Mutating a nanobody against a DUF1801 domain-containing protein

A tyrosine on a loop between two strands was the landmark of this site on the target, a DUF1801 domain-containing protein. Beside it lay a valine, a methionine and a proline from those strands, with helical residues nearby.

Target: MPDRYRAVGERLHEIIKASSLALTPKVWYGMPGYAKDGKVVVFFRGAADERYMTLGFNETAHLDEGGLWPTAYALKELTAVEEAKIIEIVKRAVG

Starting nanobody: QVQLQESGGGLVQAGGSLRLSCTASGRTFSILTYGWFRQAPGKEREFVATVLWLLDITDYADSVKGRFTISRDNAKNTVYLQMNSLKPEDTAVYYCAARNDPTGSDENYYDYWGQGTQVTVSS

Predicted starting complex, target first:
């Protein structure tokens, strides 16, 4: 993870870990991934050449809502507002 | 470009320990993960362990869990593999690998590879 996103990545890691005891961190395609029952539910990345970090959710995430819902978020800044939203989404994704 | 150099291989008795080192040089700031793989004679290369470079997240093959530990020293651009309770079936050439591209479809894809270091475990 590039230095540009290191502090945000470290905080994201702590937030996601704390959101559910069911999640186990793992290395997933060179990125931080968080698995429930051996399947990655949420992951994030921040390559040096990207304008923002990506917080993504696999189809194992319990985020279904109607006929259309987001499965990835762009993250440019991690304030208390973003942290609260991410905690809510991750808890919901885990189910 | 990244160059990887392994060291620390050798001959050890079953039940013994070895610590492998892999030093990276070149454009290392973009590396996402380092990993260790191994290849025994007549077998395909297999995954051993991986570590994210900037976070404390590791993974291990089931056959080495509890016996092997991957770690890193960022100041030295070095990743280590501590191998304890070695068994004859751990005999192999051990390769260090580094990944800087998250876009590949293969979870075990790595961009750069070292030349390997021989580990031989005798009974």

The structures and binding changes here all came from computation, and none was measured in the lab. Numbering runs sequentially along each chain, not by an antibody scheme. Mutations always refer to the binder, and each mutant was built on the current lead, initially the starting nanobody.

1. T50N changed a CDR2 threonine that rested against target V27. With this mutation, predicted binding stayed put, and the lead was unchanged. Asparagine kept the V27 contact, so either small polar residue seemed to fit.

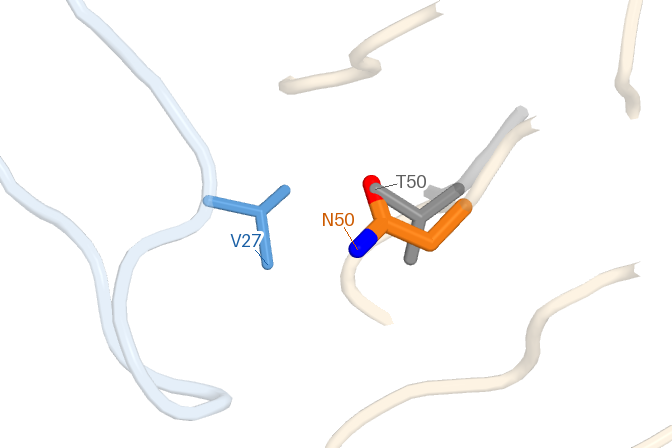
T50N beside target V27, with the old side chain gray, the new one orange and target residues blue. In every panel, a dashed line is a polar contact in that particular model; the discussion ignores those that don't recur across predictions.

2. L32V and T33A in CDR1 came with G104N and S105L in CDR3. Binder T33 lay against target G30, which L32 grazed, while G104 grazed target Y29 and S105 made a backbone hydrogen bond to it. The set left the modelled binder about as sticky as before and was dropped. The hydrogen bond vanished and G30 packing loosened, perhaps offset by new CDR2 contacts with target P2, G30 and F44.

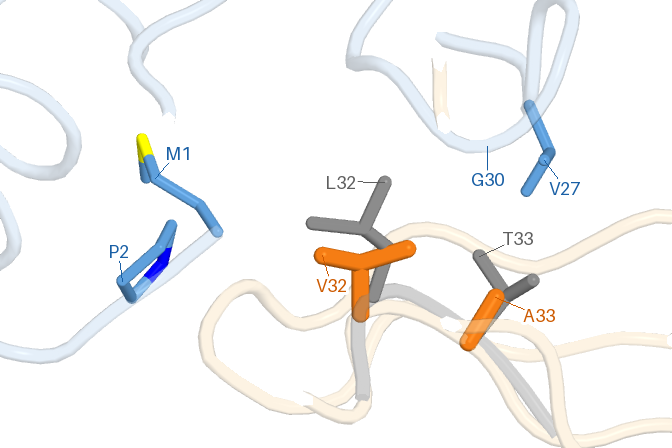
L32V and T33A with target M1, P2, V27 and G30.

3. T50N returned with P102Q and G104M. The old residues met target V27, M31 and, faintly, Y29, respectively. The computed call was binding up, making this the current lead. Binder Q102 added target R45, and M104 settled against target W28, Y29, M31 and F43, a greasy patch suited to a flexible methionine. Since T50N alone had been neutral, the CDR3 pair probably supplied the gain.

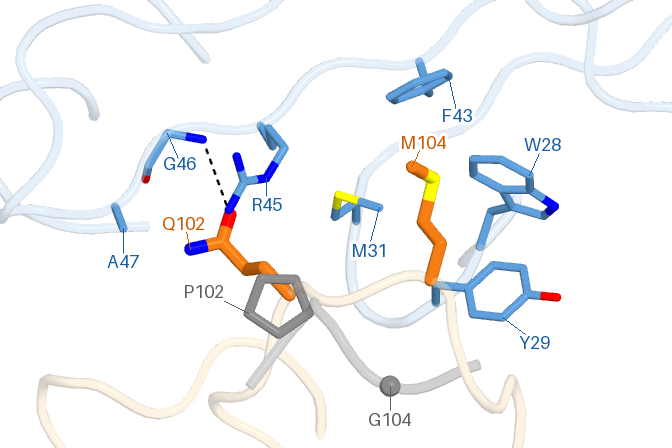
P102Q and G104M with target W28, Y29, M31, F43 and R45.

4. T33E replaced a threonine hydrogen-bonded to the target's G30 backbone. Against the current lead, it ranked higher for predicted binding and took over. Glutamate kept that bond and also reached target V27, so its extra length likely helped. Elsewhere, binder E107 gained a salt bridge to target K26.

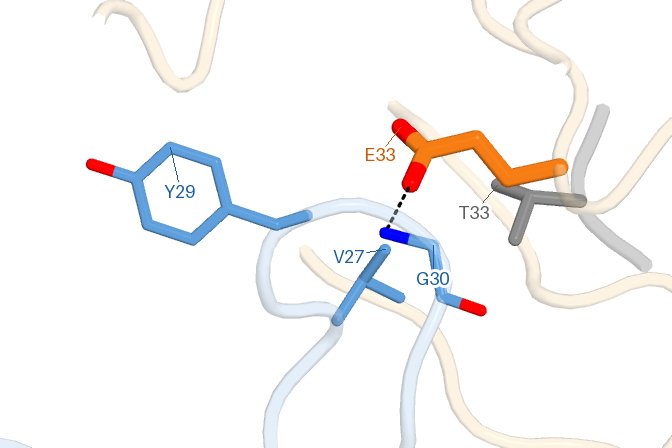
T33E with target V27, Y29 and G30.

5. L52F, L54E and I57L all fell in CDR2. L52 had covered target V27, G30, M31 and P32; L54 touched target M1 and R6; I57 met target H13, P25, K26 and P32. Predicted binding went down sharply, and the mutant was discarded. No reliable complex emerged. Phenylalanine may have crowded position 52, but no mutation was isolated.

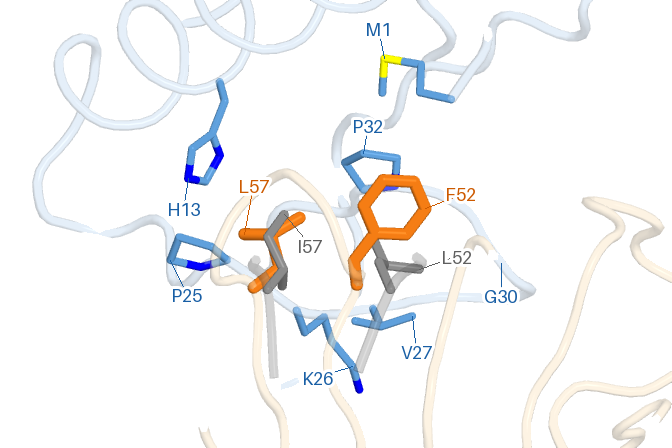
I57L and L52F with target H13, P25, K26, V27, G30 and P32.

6. T103D altered a CDR3 residue that only brushed target Y29. It made the binder no more or less sticky in the prediction and was not kept. Aspartate was just as peripheral, which probably explained the indifference.

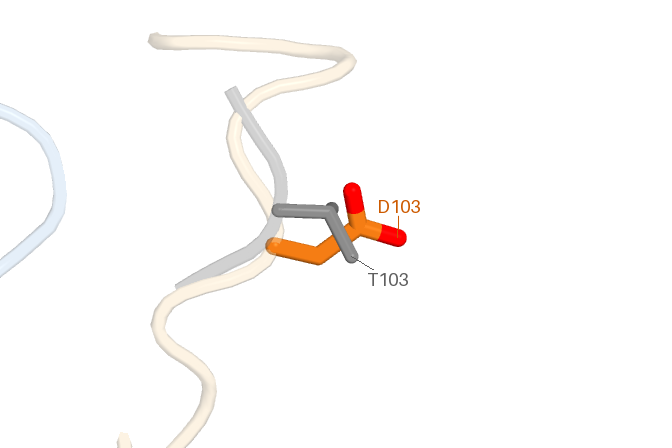
T103D, with no target residue near enough to draw.

7. L32D, N50D and D106W replaced residues lying against target G30, against V27 and at the fringe of Y29, respectively. The computed verdict was binding far down, so the lead held. The model could not place the binder with confidence. Putting carboxylates against uncharged surfaces may have been costly, though the tryptophan could also have contributed.

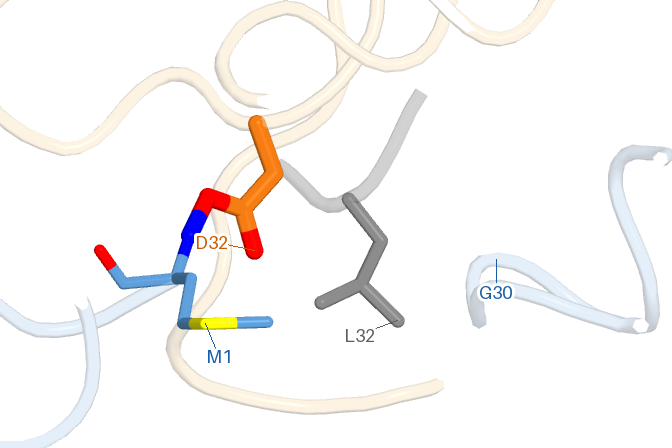
L32D with target M1 and G30.

8. N50L changed the asparagine next to target V27. Compared with the current lead, it ranked far lower for predicted binding and was rejected. There was no trustworthy pose. Threonine and asparagine had both fitted, so the position seemed to need something small and polar despite facing a valine.

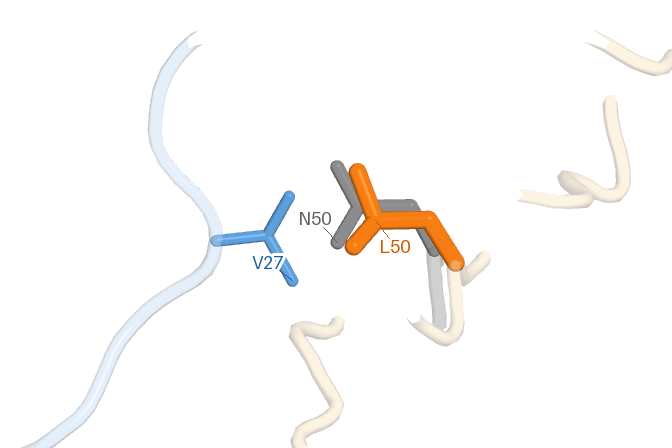
N50L beside target V27.

9. This mutant combined F29S, L55F, T103D and E107P. Binder F29 had no steady contact, and L55 sat on target G9, E10, P32 and F44. T103 skimmed target Y29, while E107 leaned on Y29 and paired with target K26. Predicted binding went up, and all four entered the lead. Binder F55 added target Y5, as did L54, and Q102 gained hydrogen bonds to target Y5 and the G30 backbone. Binder P107 kept Y29 without the salt bridge. The larger ring at 55 was a plausible contributor, though never tested alone.

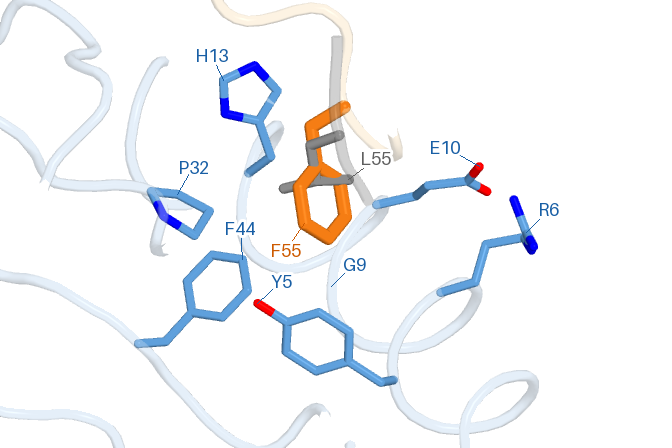
L55F with target Y5, G9, E10, P32 and F44.

10. L32P replaced a CDR1 leucine now resting on target A47. It rendered the modelled binder less sticky, so leucine stayed. The proline merely grazed target G30, and binder L54, F55 and Q102 all lost target Y5. Proline's constrained backbone may have shifted how the loops sat.

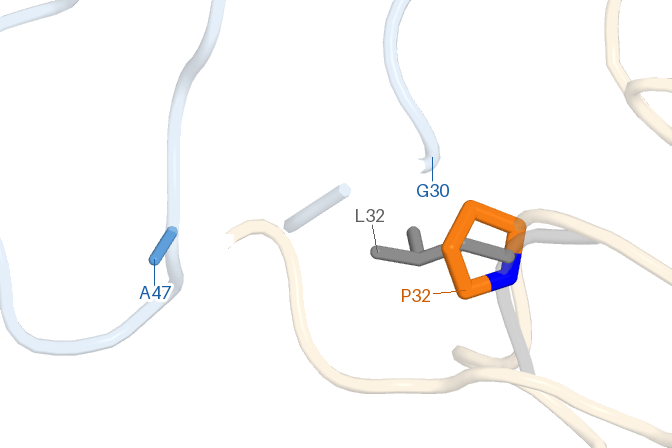
L32P with target G30 and A47.

11. R99W changed the CDR3 arginine lying against target Y29. The prediction was binding steeply down, and the lead stood. No dependable pose was found. Arginine can lie flat on an aromatic ring, and a bulky, rigid tryptophan presumably could not fit the same space.

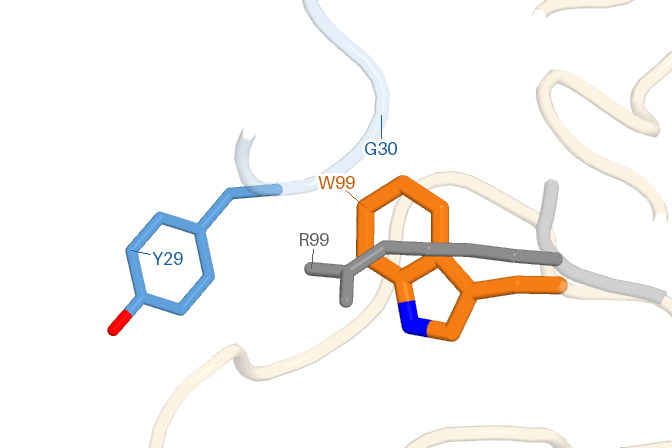
R99W with target Y29 and G30.

12. L52T, R99I and S105Y came together. L52 had covered target V27 and G30 through P32, while R99 pressed on target Y29 and S105 skimmed it. Set against the current lead, the mutant ranked far lower for predicted binding and was dropped. Its placement was uncertain. Shortening two well-packed side chains was a likely cause, but their shares could not be separated.

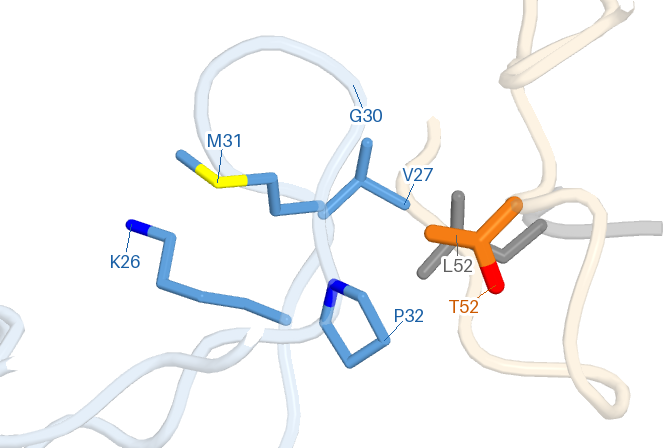
L52T with target V27, G30, M31 and P32.

13. Next were E33P, V51I, I57G and D59E. E33 and D59 had hydrogen-bonded to the target backbone at G30 and V27, respectively; V51 grazed target V27, and I57 covered target H13, P25, K26 and P32. Predicted binding fell a long way, and nothing was kept. No convincing complex formed. Proline could not offer glutamate's hydrogen bond, nor glycine isoleucine's packing, and either might have mattered.

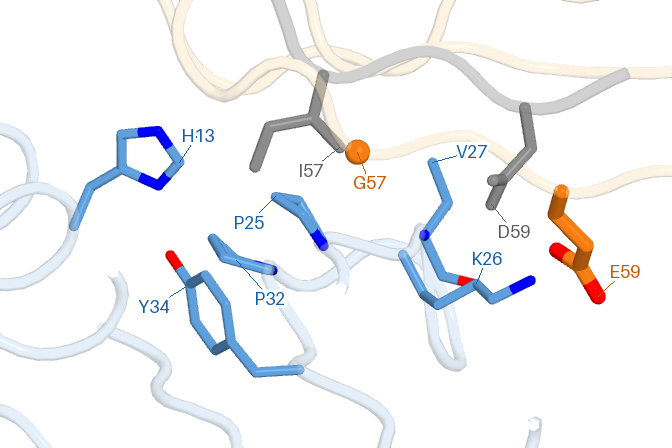
I57G and D59E with target H13, P25, K26, V27 and P32.

14. N50G, F55L and I57S changed residues that met, respectively, target V27, the Y5/G9/E10/P32/F44 patch and the H13/P25/K26/P32 patch. They left the binder much less sticky in the model and were discarded. The pose was unreliable. Earlier leads had tolerated L55, so suspicion fell more on positions 50 and 57.

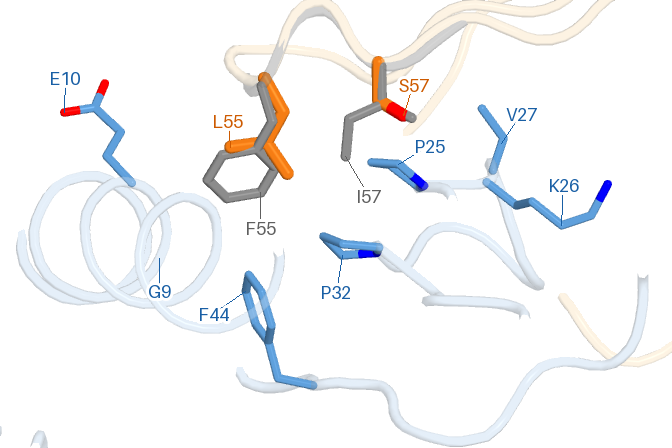
F55L and I57S, laid onto the earlier design's pose, with target G9, E10, P25, K26, P32 and F44.

15. F55L and I57S, on those same patches, were joined by L54Q and T58Y. L54 had touched target Y5, and T58 had brushed target V27. The computed call was binding far down, leaving the lead in place. Again no pose could be trusted. The shared I57S hinted that position 57 needed hydrophobic bulk, without proving it.

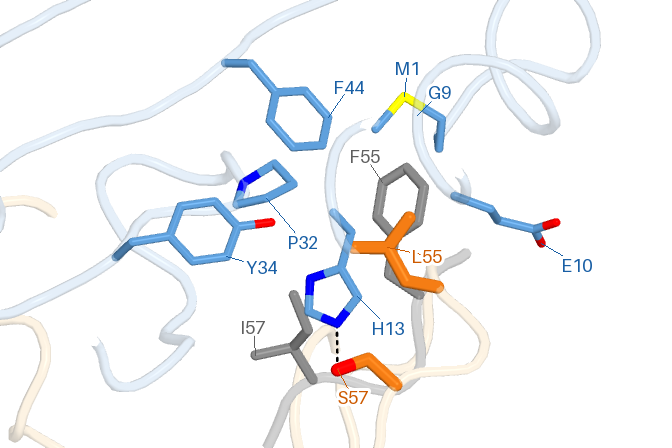
F55L and I57S with target G9, E10, H13, P32 and F44.

16. L52I swapped in an isomer of the leucine on target V27, G30, M31 and P32. Relative to the current lead, it ranked far lower for predicted binding and was rejected. Isoleucine touched the same residues, but binder L54, F55 and Q102 lost target Y5. Branching closer to the backbone may have displaced them, suggesting that leucine's exact shape mattered.

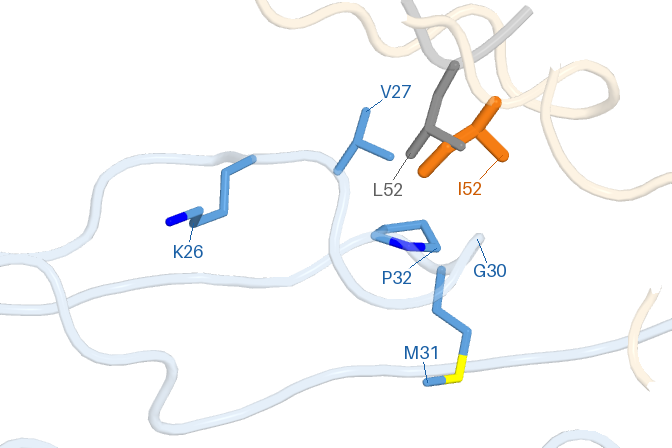
L52I with target V27, G30, M31 and P32.

17. D101T changed a CDR3 aspartate in marginal contact with target Y29 and G30. Predicted binding rose, and this became the current lead. Threonine's own contacts were equally marginal and did not explain the gain. The effect may have been indirect, since binder F55 picked up target H13 and Q102 packed against target A47, while losing a backbone hydrogen bond to R45.

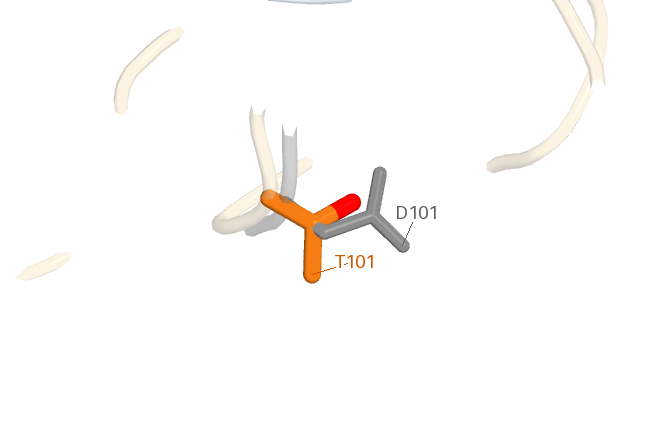
D101T, with no target residue close enough to show.

18. E33L, T101V, Q102D and P107L came as a set. E33 had held target V27 and G30, T101 skimmed target Y29 and G30, and P107 rested on Y29. Q102 had hydrogen-bonded to target Y5 and the backbone of G30, G46 and A47. The mutations made the modelled binder far less sticky and were dropped. The pose shifted, and all four new residues only grazed the target. Losing the hydrogen bonds from 33 and 102 was a likely reason.

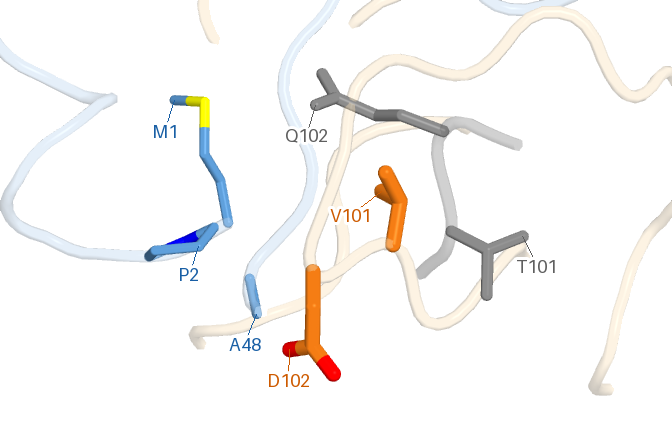
Q102D and T101V with target M1, P2 and A48, the old binder laid onto the new pose.

19. L54E, Q102Y and N108Y replaced a leucine on target Y5, R6 and E10, that hydrogen-bonding glutamine, and an asparagine without steady contacts. The predicted result was binding down, so the lead remained. Binder E54 formed a salt bridge with target R6 but left Y5, and Y108 made no steady contact. Y102 kept the packing without the hydrogen bonds, a loss the salt bridge apparently could not offset.

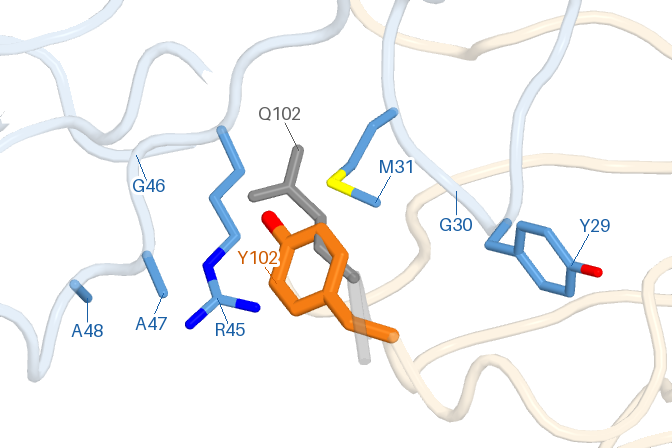
Q102Y with target G30, M31, R45, G46 and A47.

The best design was mutant 17, predicted to bind far better than the start, with a confidently modelled interface. It carried F29S, T33E, T50N, L55F, D101T, P102Q, T103D, G104M and E107P.

Final nanobody: QVQLQESGGGLVQAGGSLRLSCTASGRTSSILEYGWFRQAPGKEREFVANVLWLFDITDYADSVKGRFTISRDNAKNTVYLQMNSLKPEDTAVYYCAARNTQDMSDPNYYDYWGQGTQVTVSS

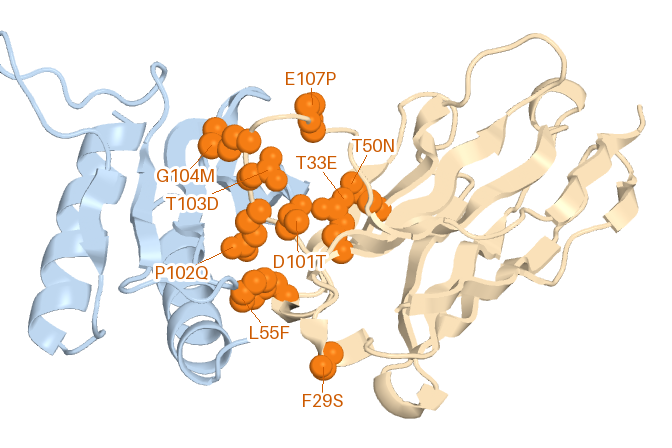
The final complex, with the target pale blue, the binder pale orange and side chains that differ from the start as orange spheres.

The predictions favored a hydrophobic CDR2 over the target's strands and adjoining helix: leucine specifically at binder 52, with L54, an aromatic F55 and a bulky I57. Around target Y29, they favored binder R99 on the ring and M104 across target W28, M31 and F43. Binder E33, D59 and Q102 supplied hydrogen bonds to the target backbone, with Q102 also reaching target Y5. Binder 50 did best small and polar, and 101 preferred threonine to aspartate.

The clearest things to avoid were proline at 32, leucine at 50, isoleucine at 52 and tryptophan at 99. Mutants that shrank 57 or stripped the hydrogen bonds from 33 or 102 also fared poorly in the predictions, although those changes always came with others.